A surface that mixes lysine and arginine with aromatic rings poses a double problem for an antibody, which must accommodate charged groups while covering nonpolar ones. The site considered here lies on the ribonuclease P protein component from Bacteroidota, and the binder is an antibody Fv. All structures are modelled, and computation, not measurement, decides whether a change strengthens, weakens or preserves binding.

Target sequence: MPHNNRYPKWERLCNVRSIATLFETGESCFNFPLKIYFIKNSLSHNRVLITVPKRGHKRAVDRNLLKRRIKESWRVIDKEAVSVHGMDLALVYIGTTIADYHKIFKSLSDGLEKIKERSA

Starting binder: VH: QVQLQQSGPGLVKPSQTLSLTCGISGDSITSANVAWNWLRQSPSRGLEWLGRTNARSTTFNDYAVSMKSRITINPDTSRNQFSLQLNSVTPEDTAVYYCARLYSIVTLDDMERMDVWGRGTLVTVSS VL: QSVLTQPPSASGTPGQRVTISCSGSSSNIGEANVNWYQQVPGKPPKLLIYYTDRRASGVSDRFSGSKSGTSASLAISGLQSEDEADYYCEAVESNTNDRVFGGGTKLTVL

Co-folded model of the target and the binder:
């Protein structure tokens, strides 16, 4: 079966208290231009917050382009290995430029592999 | 008021292990949004970042590429301190060693900076 | 040799404006923010500027930072004798994820 090419809504981390817990008590993994926050949740699946801070990129079109590249990278990577125990994640863009897809993909892939190895 | 107190021997013989400790007061080693760093400074090389730990997960300790083979940074949460171990030292490792807190703001603006530094410890590597 | 290049020295007289440059590459300053540290002799570095242009708490508005392309600049206006110090720039190197520093600039006032 081909993969769904849309980012499903049920995979979004939207709960305000869960987001606060993630940033206040979660672990983080640094792979420039991304910083990945993560914490184990009590669900059977992953939830993901993708953010490009306004302070770093003031134009909405630029932030949306970066968010789309991060979303596509997430979709392509085999997140089933990361989802074995269910994780809440925040994918935070920290670069000052609009990084291309390949750079974002490599950063996310390397970071998720580290998280997967820790979870194994 | 966060303060970092460094300790360790100032003289180390070549080929031995350099060991330093940094105690933390006014903050917890397990605080979110911080990482605990070691750096060094010498007249010939200037400031060099050596590595960091966030204490919550040492799996994600990051070390300078040039130092990876010789360096270990270990948190000790029970004593609220972290250590540096640098193996197989040579006279080129002579430097003032610093510990520092790398802090970032949680509010989706991840603005990393080393905002608190220890006083420094001169370590001389000599026969 | 430092990854980021700074002039080894700079000088000015009280009241003048001085700038200190920091030259990097597309893989560091070109895509990452720059921090600046002030170091008075015998003391550890002190955070001065972060996120390229933000002053740390308690830092005078005489200090300002900026970057363009692969270079960053620290400006000090209204130069005072207590500004005599070493100044270091810092950025992340995207090829290694290392934090890298400039070689430092010794600022002399007078």
């Amino acid at each position: 079966m081909p993969h769904n090419n849309r980012y499903p809504k049920w995979e979004r981390l939207c709960n305000v208290r869960s987001i606060a817990t993630l940033f206040e008590t979660g672990e983080s993994c640094f792979n420039f231009p991304l910083k990945i926050y993560f914490i184990k949740n009590s669900l059977s699946h992953n939830r993901v917050l993708i953010t490009v801070p306004k302070r770093g990129h003031k134009r909405a079109v630029d932030r949306n382009l970066l968010k789309r590249r991060i979303k596509e990278s997430w979709r392509v990577i085999d997140k089933e290995a990361v989802s074995v125990h269910g994780m809440d994640l925040a994918l935070v863009y920290i670069g000052t430029t609009i990084a291309d897809y390949h750079k974002i993909f490599k950063s996310l892939s390397d970071g998720l592999e580290k998280i997967k190895e820790r979870s194994a | 008021q966060v303060q970092l107190q460094q300790s360790g021997p100032g003289l180390v013989k070549p080929s031995q292990t350099l060991s330093l400790t940094c105690g933390i007061s006014g903050d917890s080693i397990t605080s979110a949004n911080v990482a605990w760093n070691w750096l060094r400074q010498s007249p010939s090389r200037g400031l060099e970042w050596l590595g960091r730990t966030n204490a919550r997960s040492t799996t994600f300790n990051d070390y300078a590429v040039s130092m990876k083979s010789r360096i270990t940074i270990n948190p000790d949460t029970s004593r609220n301190q972290f250590s540096l171990q640098l193996n197989s030292v040579t006279p080129e490792d002579t430097a003032v060693y610093y510990c520092a807190r790398l802090y970032s703001i949680v509010t989706l603006d991840d603005m990393e900076r080393m905002d608190v530094w220890g006083r420094g410890t001169l370590v001389t590597v000599s026969s | 040799q430092s990854v980021l290049t700074q002039p080894p020295s700079a000088s000015g007289t009280p009241g003048q404006r001085v700038t200190i440059s920091c030259s990097g590459s597309s893989s560091n300053i070109g895509e990452a923010n720059v921090n600046w540290y002030q170091q008075v002799p015998g003391k550890p570095p002190k955070l001065l500027i972060y996120y390229t242009d933000r002053r740390a708490s308690g830092v005078s508005d005489r200090f300002s930072g900026s970057k363009s392309g692969t270079s960053a600049s620290l400006a000090i206006s209204g130069l005072q004798s207590e500004d005599e110090a070493d100044y270091y720039c810092e950025a992340v190197e995207s090829n290694t994820n290392d934090r890298v520093f400039g070689g430092g600039t010794k600022l002399t006032v007078l």

Numbering is sequential along each chain. H: and L: mark the binder's heavy and light chains, and unprefixed residues belong to the target. Each step mutates the parent, the best design so far.

## Step 1: H:Ser104 and L:Tyr51

H:p.Ser104Ile replaces a CDR-H3 serine that grazes Lys35 and Tyr37, and L:p.Tyr51Gln a CDR-L2 tyrosine resting on Arg55. With these mutations, predicted affinity falls, and the parent stays. Both new residues keep those contacts, but salt bridges vanish from H:Asp109 to Arg55 and from H:Asp110 to Lys35. That indirect loss may explain the decline.

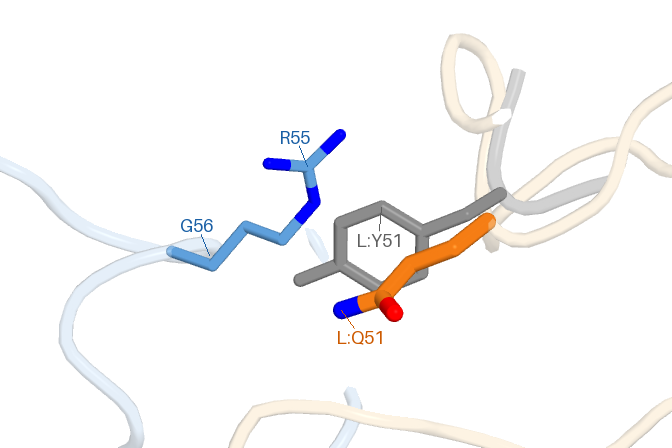
L:p.Tyr51Gln beside Arg55 and Gly56, with the old side chain gray, the new one orange and target residues blue. Each close-up shows one of several predicted models, with close polar atoms joined by dashes; a bond that most other predictions lack is treated as absent in the text.

## Step 2: L:Glu31

L:p.Glu31Asn alters a CDR-L1 glutamate that packs against Phe32 and Thr97, hydrogen-bonds to Thr96 and forms a salt bridge with Lys103. Predicted binding is sharply down, and the mutation is discarded. No reliable pose emerges; asparagine, shorter and neutral, probably supplies neither the reach nor the charge needed here.

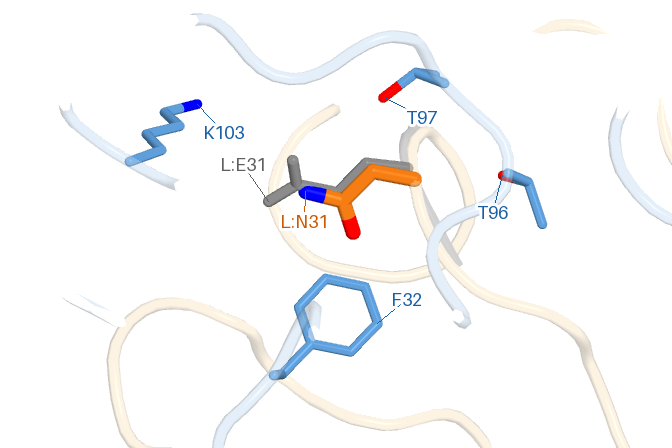
L:p.Glu31Asn with Phe32, Thr96, Thr97 and Lys103.

## Step 3: H:Asn54 and L:Arg54

H:p.Asn54Arg changes a CDR-H2 residue that brushes Ser28, while L:p.Arg54Gln changes a CDR-L2 arginine near the like-charged Arg55. The pair strengthens predicted binding and is carried forward. L:Gln54 packs against and hydrogen-bonds to Arg55, plausibly turning repulsion into attraction. H:Arg54, however, brings positive charge near Lys35, and the two contributions cannot be separated.

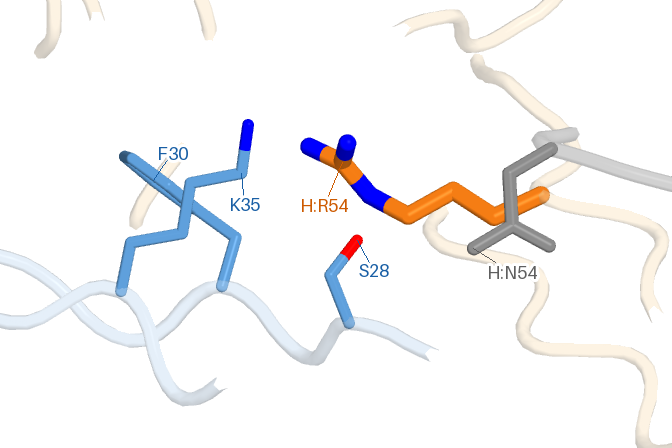
H:p.Asn54Arg with Ser28, Phe30 and Lys35.

## Step 4: H:Ser104 and L:Glu31

H:p.Ser104Asn replaces a serine now hydrogen-bonded to Lys35, and L:p.Glu31Lys replaces the partner of Lys103. Relative to the parent, they make the predicted interaction far weaker, and neither is kept. The complex cannot be modelled with confidence. Charge reversal beside Lys103 is a likely cause, although the serine mutation may contribute.

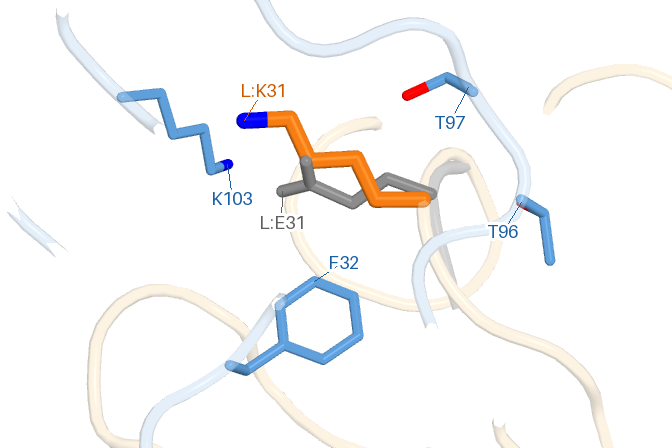
L:p.Glu31Lys, laid onto the earlier design's pose, with Phe32, Thr96, Thr97 and Lys103.

## Step 5: H:Glu112

H:p.Glu112Lys reverses the charge of a CDR-H3 residue that lies against Lys35 in a salt bridge. The variant is predicted to bind much worse and is dropped. It has no dependable pose, presumably because an attractive pair becomes a repulsive one.

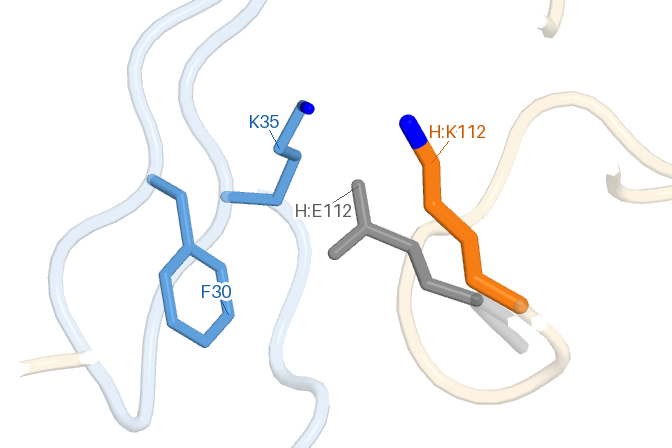
H:p.Glu112Lys with Phe30 and Lys35.

## Step 6: H:Asp110 and L:Ala32

H:p.Asp110Leu replaces an aspartate that pairs with Lys35, hydrogen-bonds to Tyr37 and touches Val92. L:p.Ala32Arg enlarges a residue contacting Phe32 and Thr96. So modified, the binder loses much of its predicted affinity, and the parent stands. Without a trustworthy pose, either the lost carboxylate or the bulky new cation could be responsible.

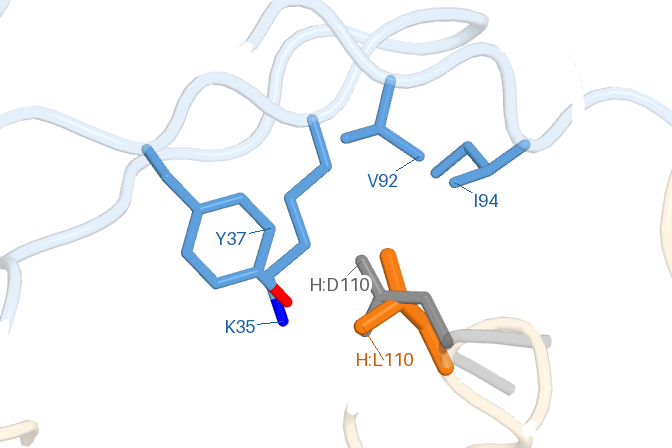
H:p.Asp110Leu with Lys35, Tyr37, Val92 and Ile94.

## Step 7: H:Arg56 and L:Tyr51

H:p.Arg56Lys exchanges an arginine that hydrogen-bonds to the Thr25 and Gly26 backbone and packs on Glu27. L:p.Tyr51Ala trims the tyrosine contacting Arg55 and Gly56. Computed binding is up, and this variant becomes the parent. H:Lys56 bonds to the Glu24 backbone, while L:Ala51 makes no lasting contact. The tyrosine appears dispensable, but these contacts do not explain the gain.

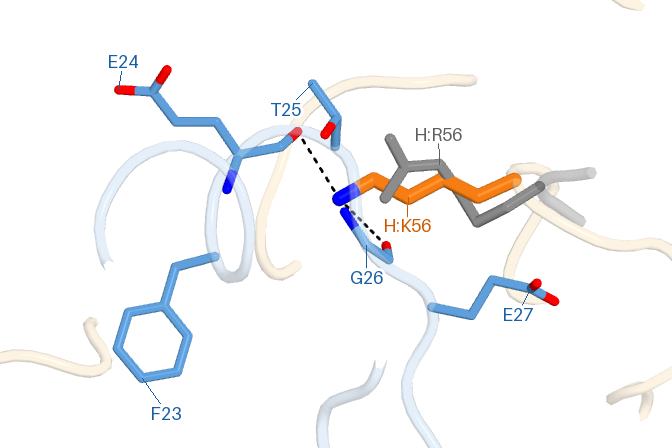
H:p.Arg56Lys with the target stretch from Phe23 to Glu27.

## Step 8: H:Asn61 and L:Glu31

H:p.Asn61His alters a CDR-H2 residue that skims Arg118, and L:p.Glu31Gln neutralizes the glutamate facing Lys103. Together they weaken predicted binding and are set aside. H:His61 makes a backbone hydrogen bond to Arg118. L:Gln31 retains the Phe32 and Thr96 contacts but loses the salt bridge. Across the variants at this position, glutamine's length may preserve the pose, while charge seems to add strength.

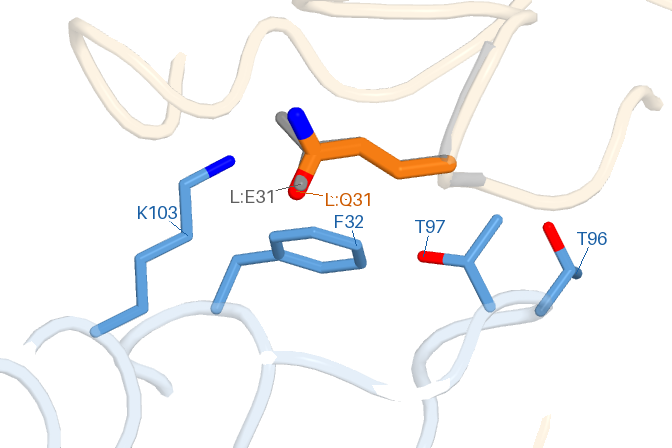
L:p.Glu31Gln with Phe32, Thr96, Thr97 and Lys103.

## Step 9: H:Asp110 and L:Ser94

H:p.Asp110Pro replaces the aspartate bonded to Lys35 and Tyr37, and L:p.Ser94Thr adds a methyl group to a CDR-L3 residue against Phe32. The predicted interaction is weaker than the parent's, so both are rejected. L:Thr94 still meets Phe32, and H:Pro110 packs against Lys35, Val92 and Ile94. As with leucine, a nonpolar side chain probably cannot compensate for the lost salt bridge and hydrogen bond, though neither substitution is tested alone.

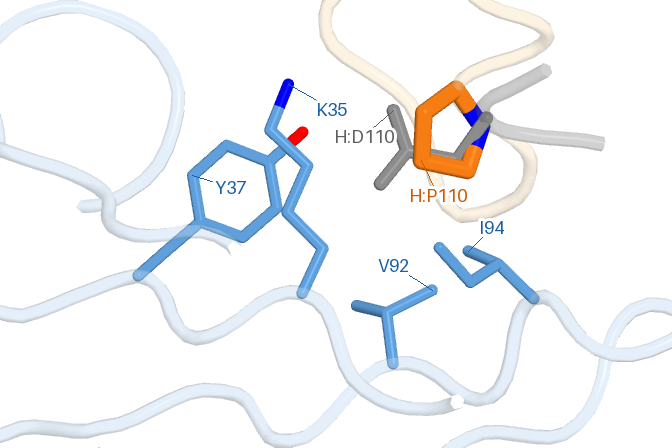
H:p.Asp110Pro with Lys35, Tyr37, Val92 and Ile94.

## Step 10: H:Thr59

H:p.Thr59Val swaps hydroxyl for methyl in a CDR-H2 residue only marginally touching Arg118. The variant is predicted to bind better and is kept. Valine's contact is equally marginal, so the interface offers no explanation; an effect on the loop's own conformation is possible.

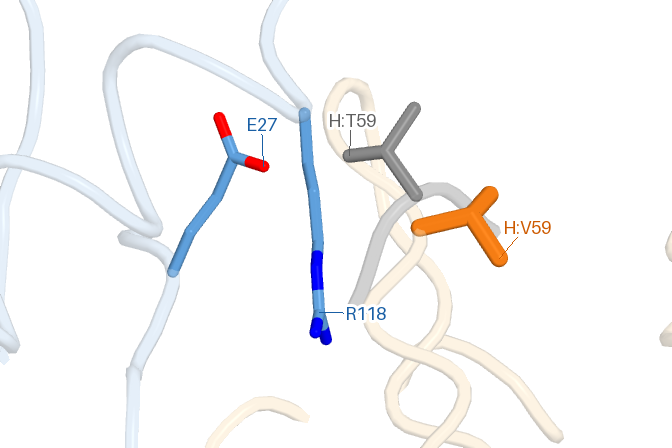
H:p.Thr59Val with Glu27 and Arg118.

## Step 11: H:Glu112 and L:Asn97

H:p.Glu112Tyr removes a salt-bridge partner of Lys35. L:p.Asn97Glu changes a CDR-L3 residue that rests on Phe30 and hydrogen-bonds to Asn31 and the Phe32 backbone. Predicted affinity falls steeply, leaving the parent in place. The pose is uncertain. Losing H:Glu112 may suffice, as step 5 suggests, but glutamate also lacks asparagine's side-chain hydrogen-bond donor.

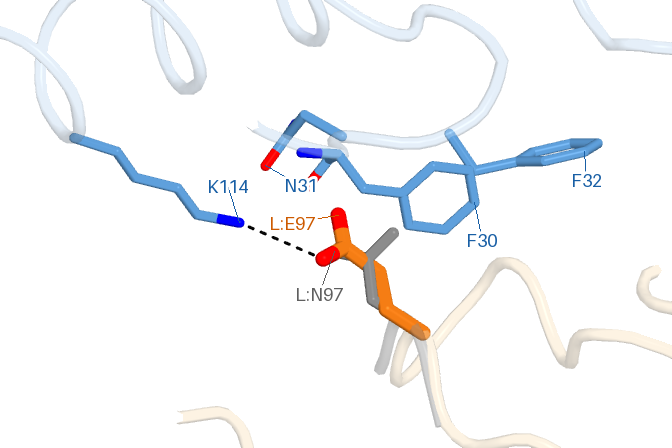
L:p.Asn97Glu with Phe30, Asn31, Phe32 and Lys114.

## Step 12: H:Asn61 and H:Met111

H:p.Asn61Arg replaces a residue whose backbone now bonds to Arg118, and H:p.Met111Lys a CDR-H3 methionine packed against Ile94. Modelled binding is far down, and the pair is abandoned. No convincing pose remains. Both add positive charge near a basic surface, and lysine suits Ile94 poorly, so either may be at fault.

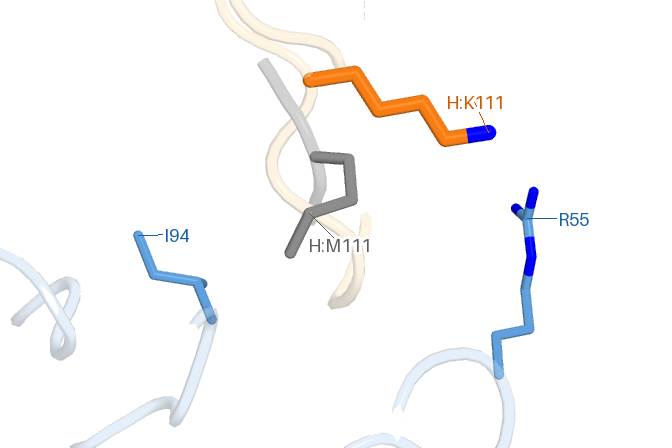
H:p.Met111Lys with Arg55 and Ile94.

## Step 13: H:Asp109

H:p.Asp109Tyr substitutes an aromatic ring for the CDR-H3 aspartate that lies against Arg55 in a salt bridge. The mutation weakens predicted binding and is not retained. Tyrosine spreads over Pro53, Arg55 and Gly56, but this broader packing apparently cannot replace the ion pair.

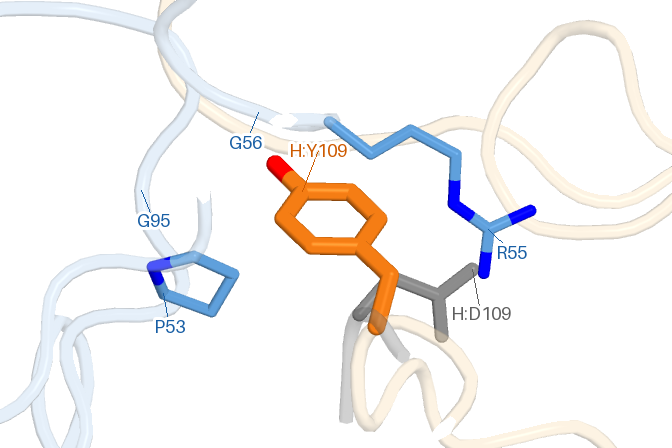
H:p.Asp109Tyr with Pro53, Arg55, Gly56 and Gly95.

## Step 14: H:Asp109

H:p.Asp109Ser places a small polar residue at the same position, opposite Arg55. The predicted interaction is weaker, and the parent is unchanged. Serine scarcely reaches Pro53 and Arg55. Since both larger and smaller neutral residues lose ground, charge is the likely requirement.

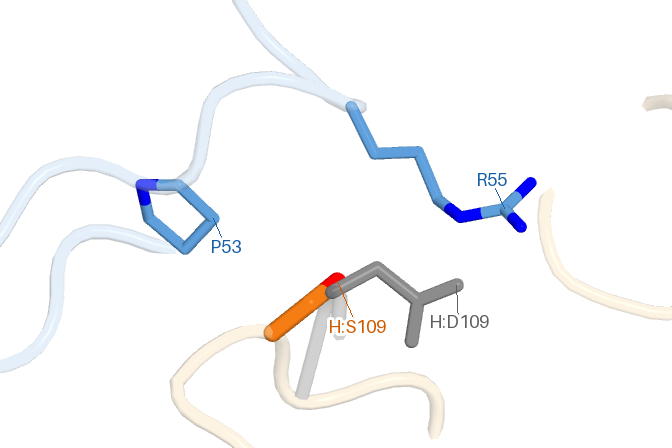
H:p.Asp109Ser with Pro53 and Arg55.

## The resulting design

The best design, from step 10, carries H:p.Asn54Arg, H:p.Arg56Lys, H:p.Thr59Val, L:p.Tyr51Ala and L:p.Arg54Gln. It is predicted to bind far better than the start, with a confidently modelled interface.

Final binder: VH: QVQLQQSGPGLVKPSQTLSLTCGISGDSITSANVAWNWLRQSPSRGLEWLGRTRAKSTVFNDYAVSMKSRITINPDTSRNQFSLQLNSVTPEDTAVYYCARLYSIVTLDDMERMDVWGRGTLVTVSS VL: QSVLTQPPSASGTPGQRVTISCSGSSSNIGEANVNWYQQVPGKPPKLLIYATDQRASGVSDRFSGSKSGTSASLAISGLQSEDEADYYCEAVESNTNDRVFGGGTKLTVL

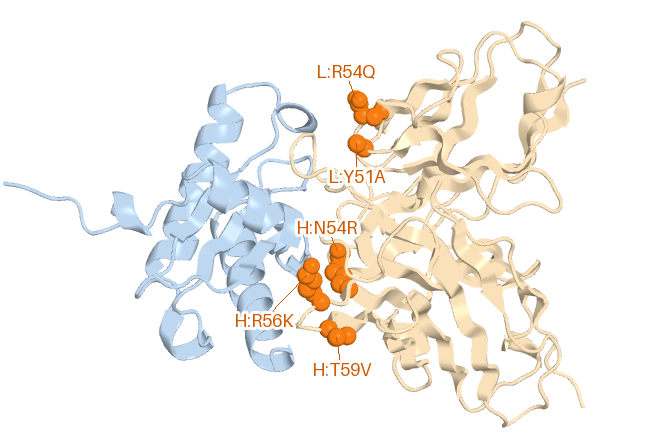
The final complex, with the target pale blue, the binder pale orange and side chains differing from the start as orange spheres.

The predictions favor carboxylates facing the target's cations: H:Asp109 at Arg55, L:Glu31 at Lys103, and H:Glu112 and, less directly shown, H:Asp110 at Lys35. Nonpolar contacts accompany them, although none is tested alone: H:Phe60 against Phe38 and Ile115, H:Val106 against Phe23 and Tyr37, H:Met111 against Ile94, and L:Val92 against Phe30 and Phe32. Near Arg55, the favored design has a neutral amide at L:54 and tolerates alanine at L:51, while valine is preferred to threonine at H:59. The predictions argue against neutralizing or reversing the paired acids, even in exchange for more packing, and generally against adding cations to this interface, with H:Arg54 a tolerated exception.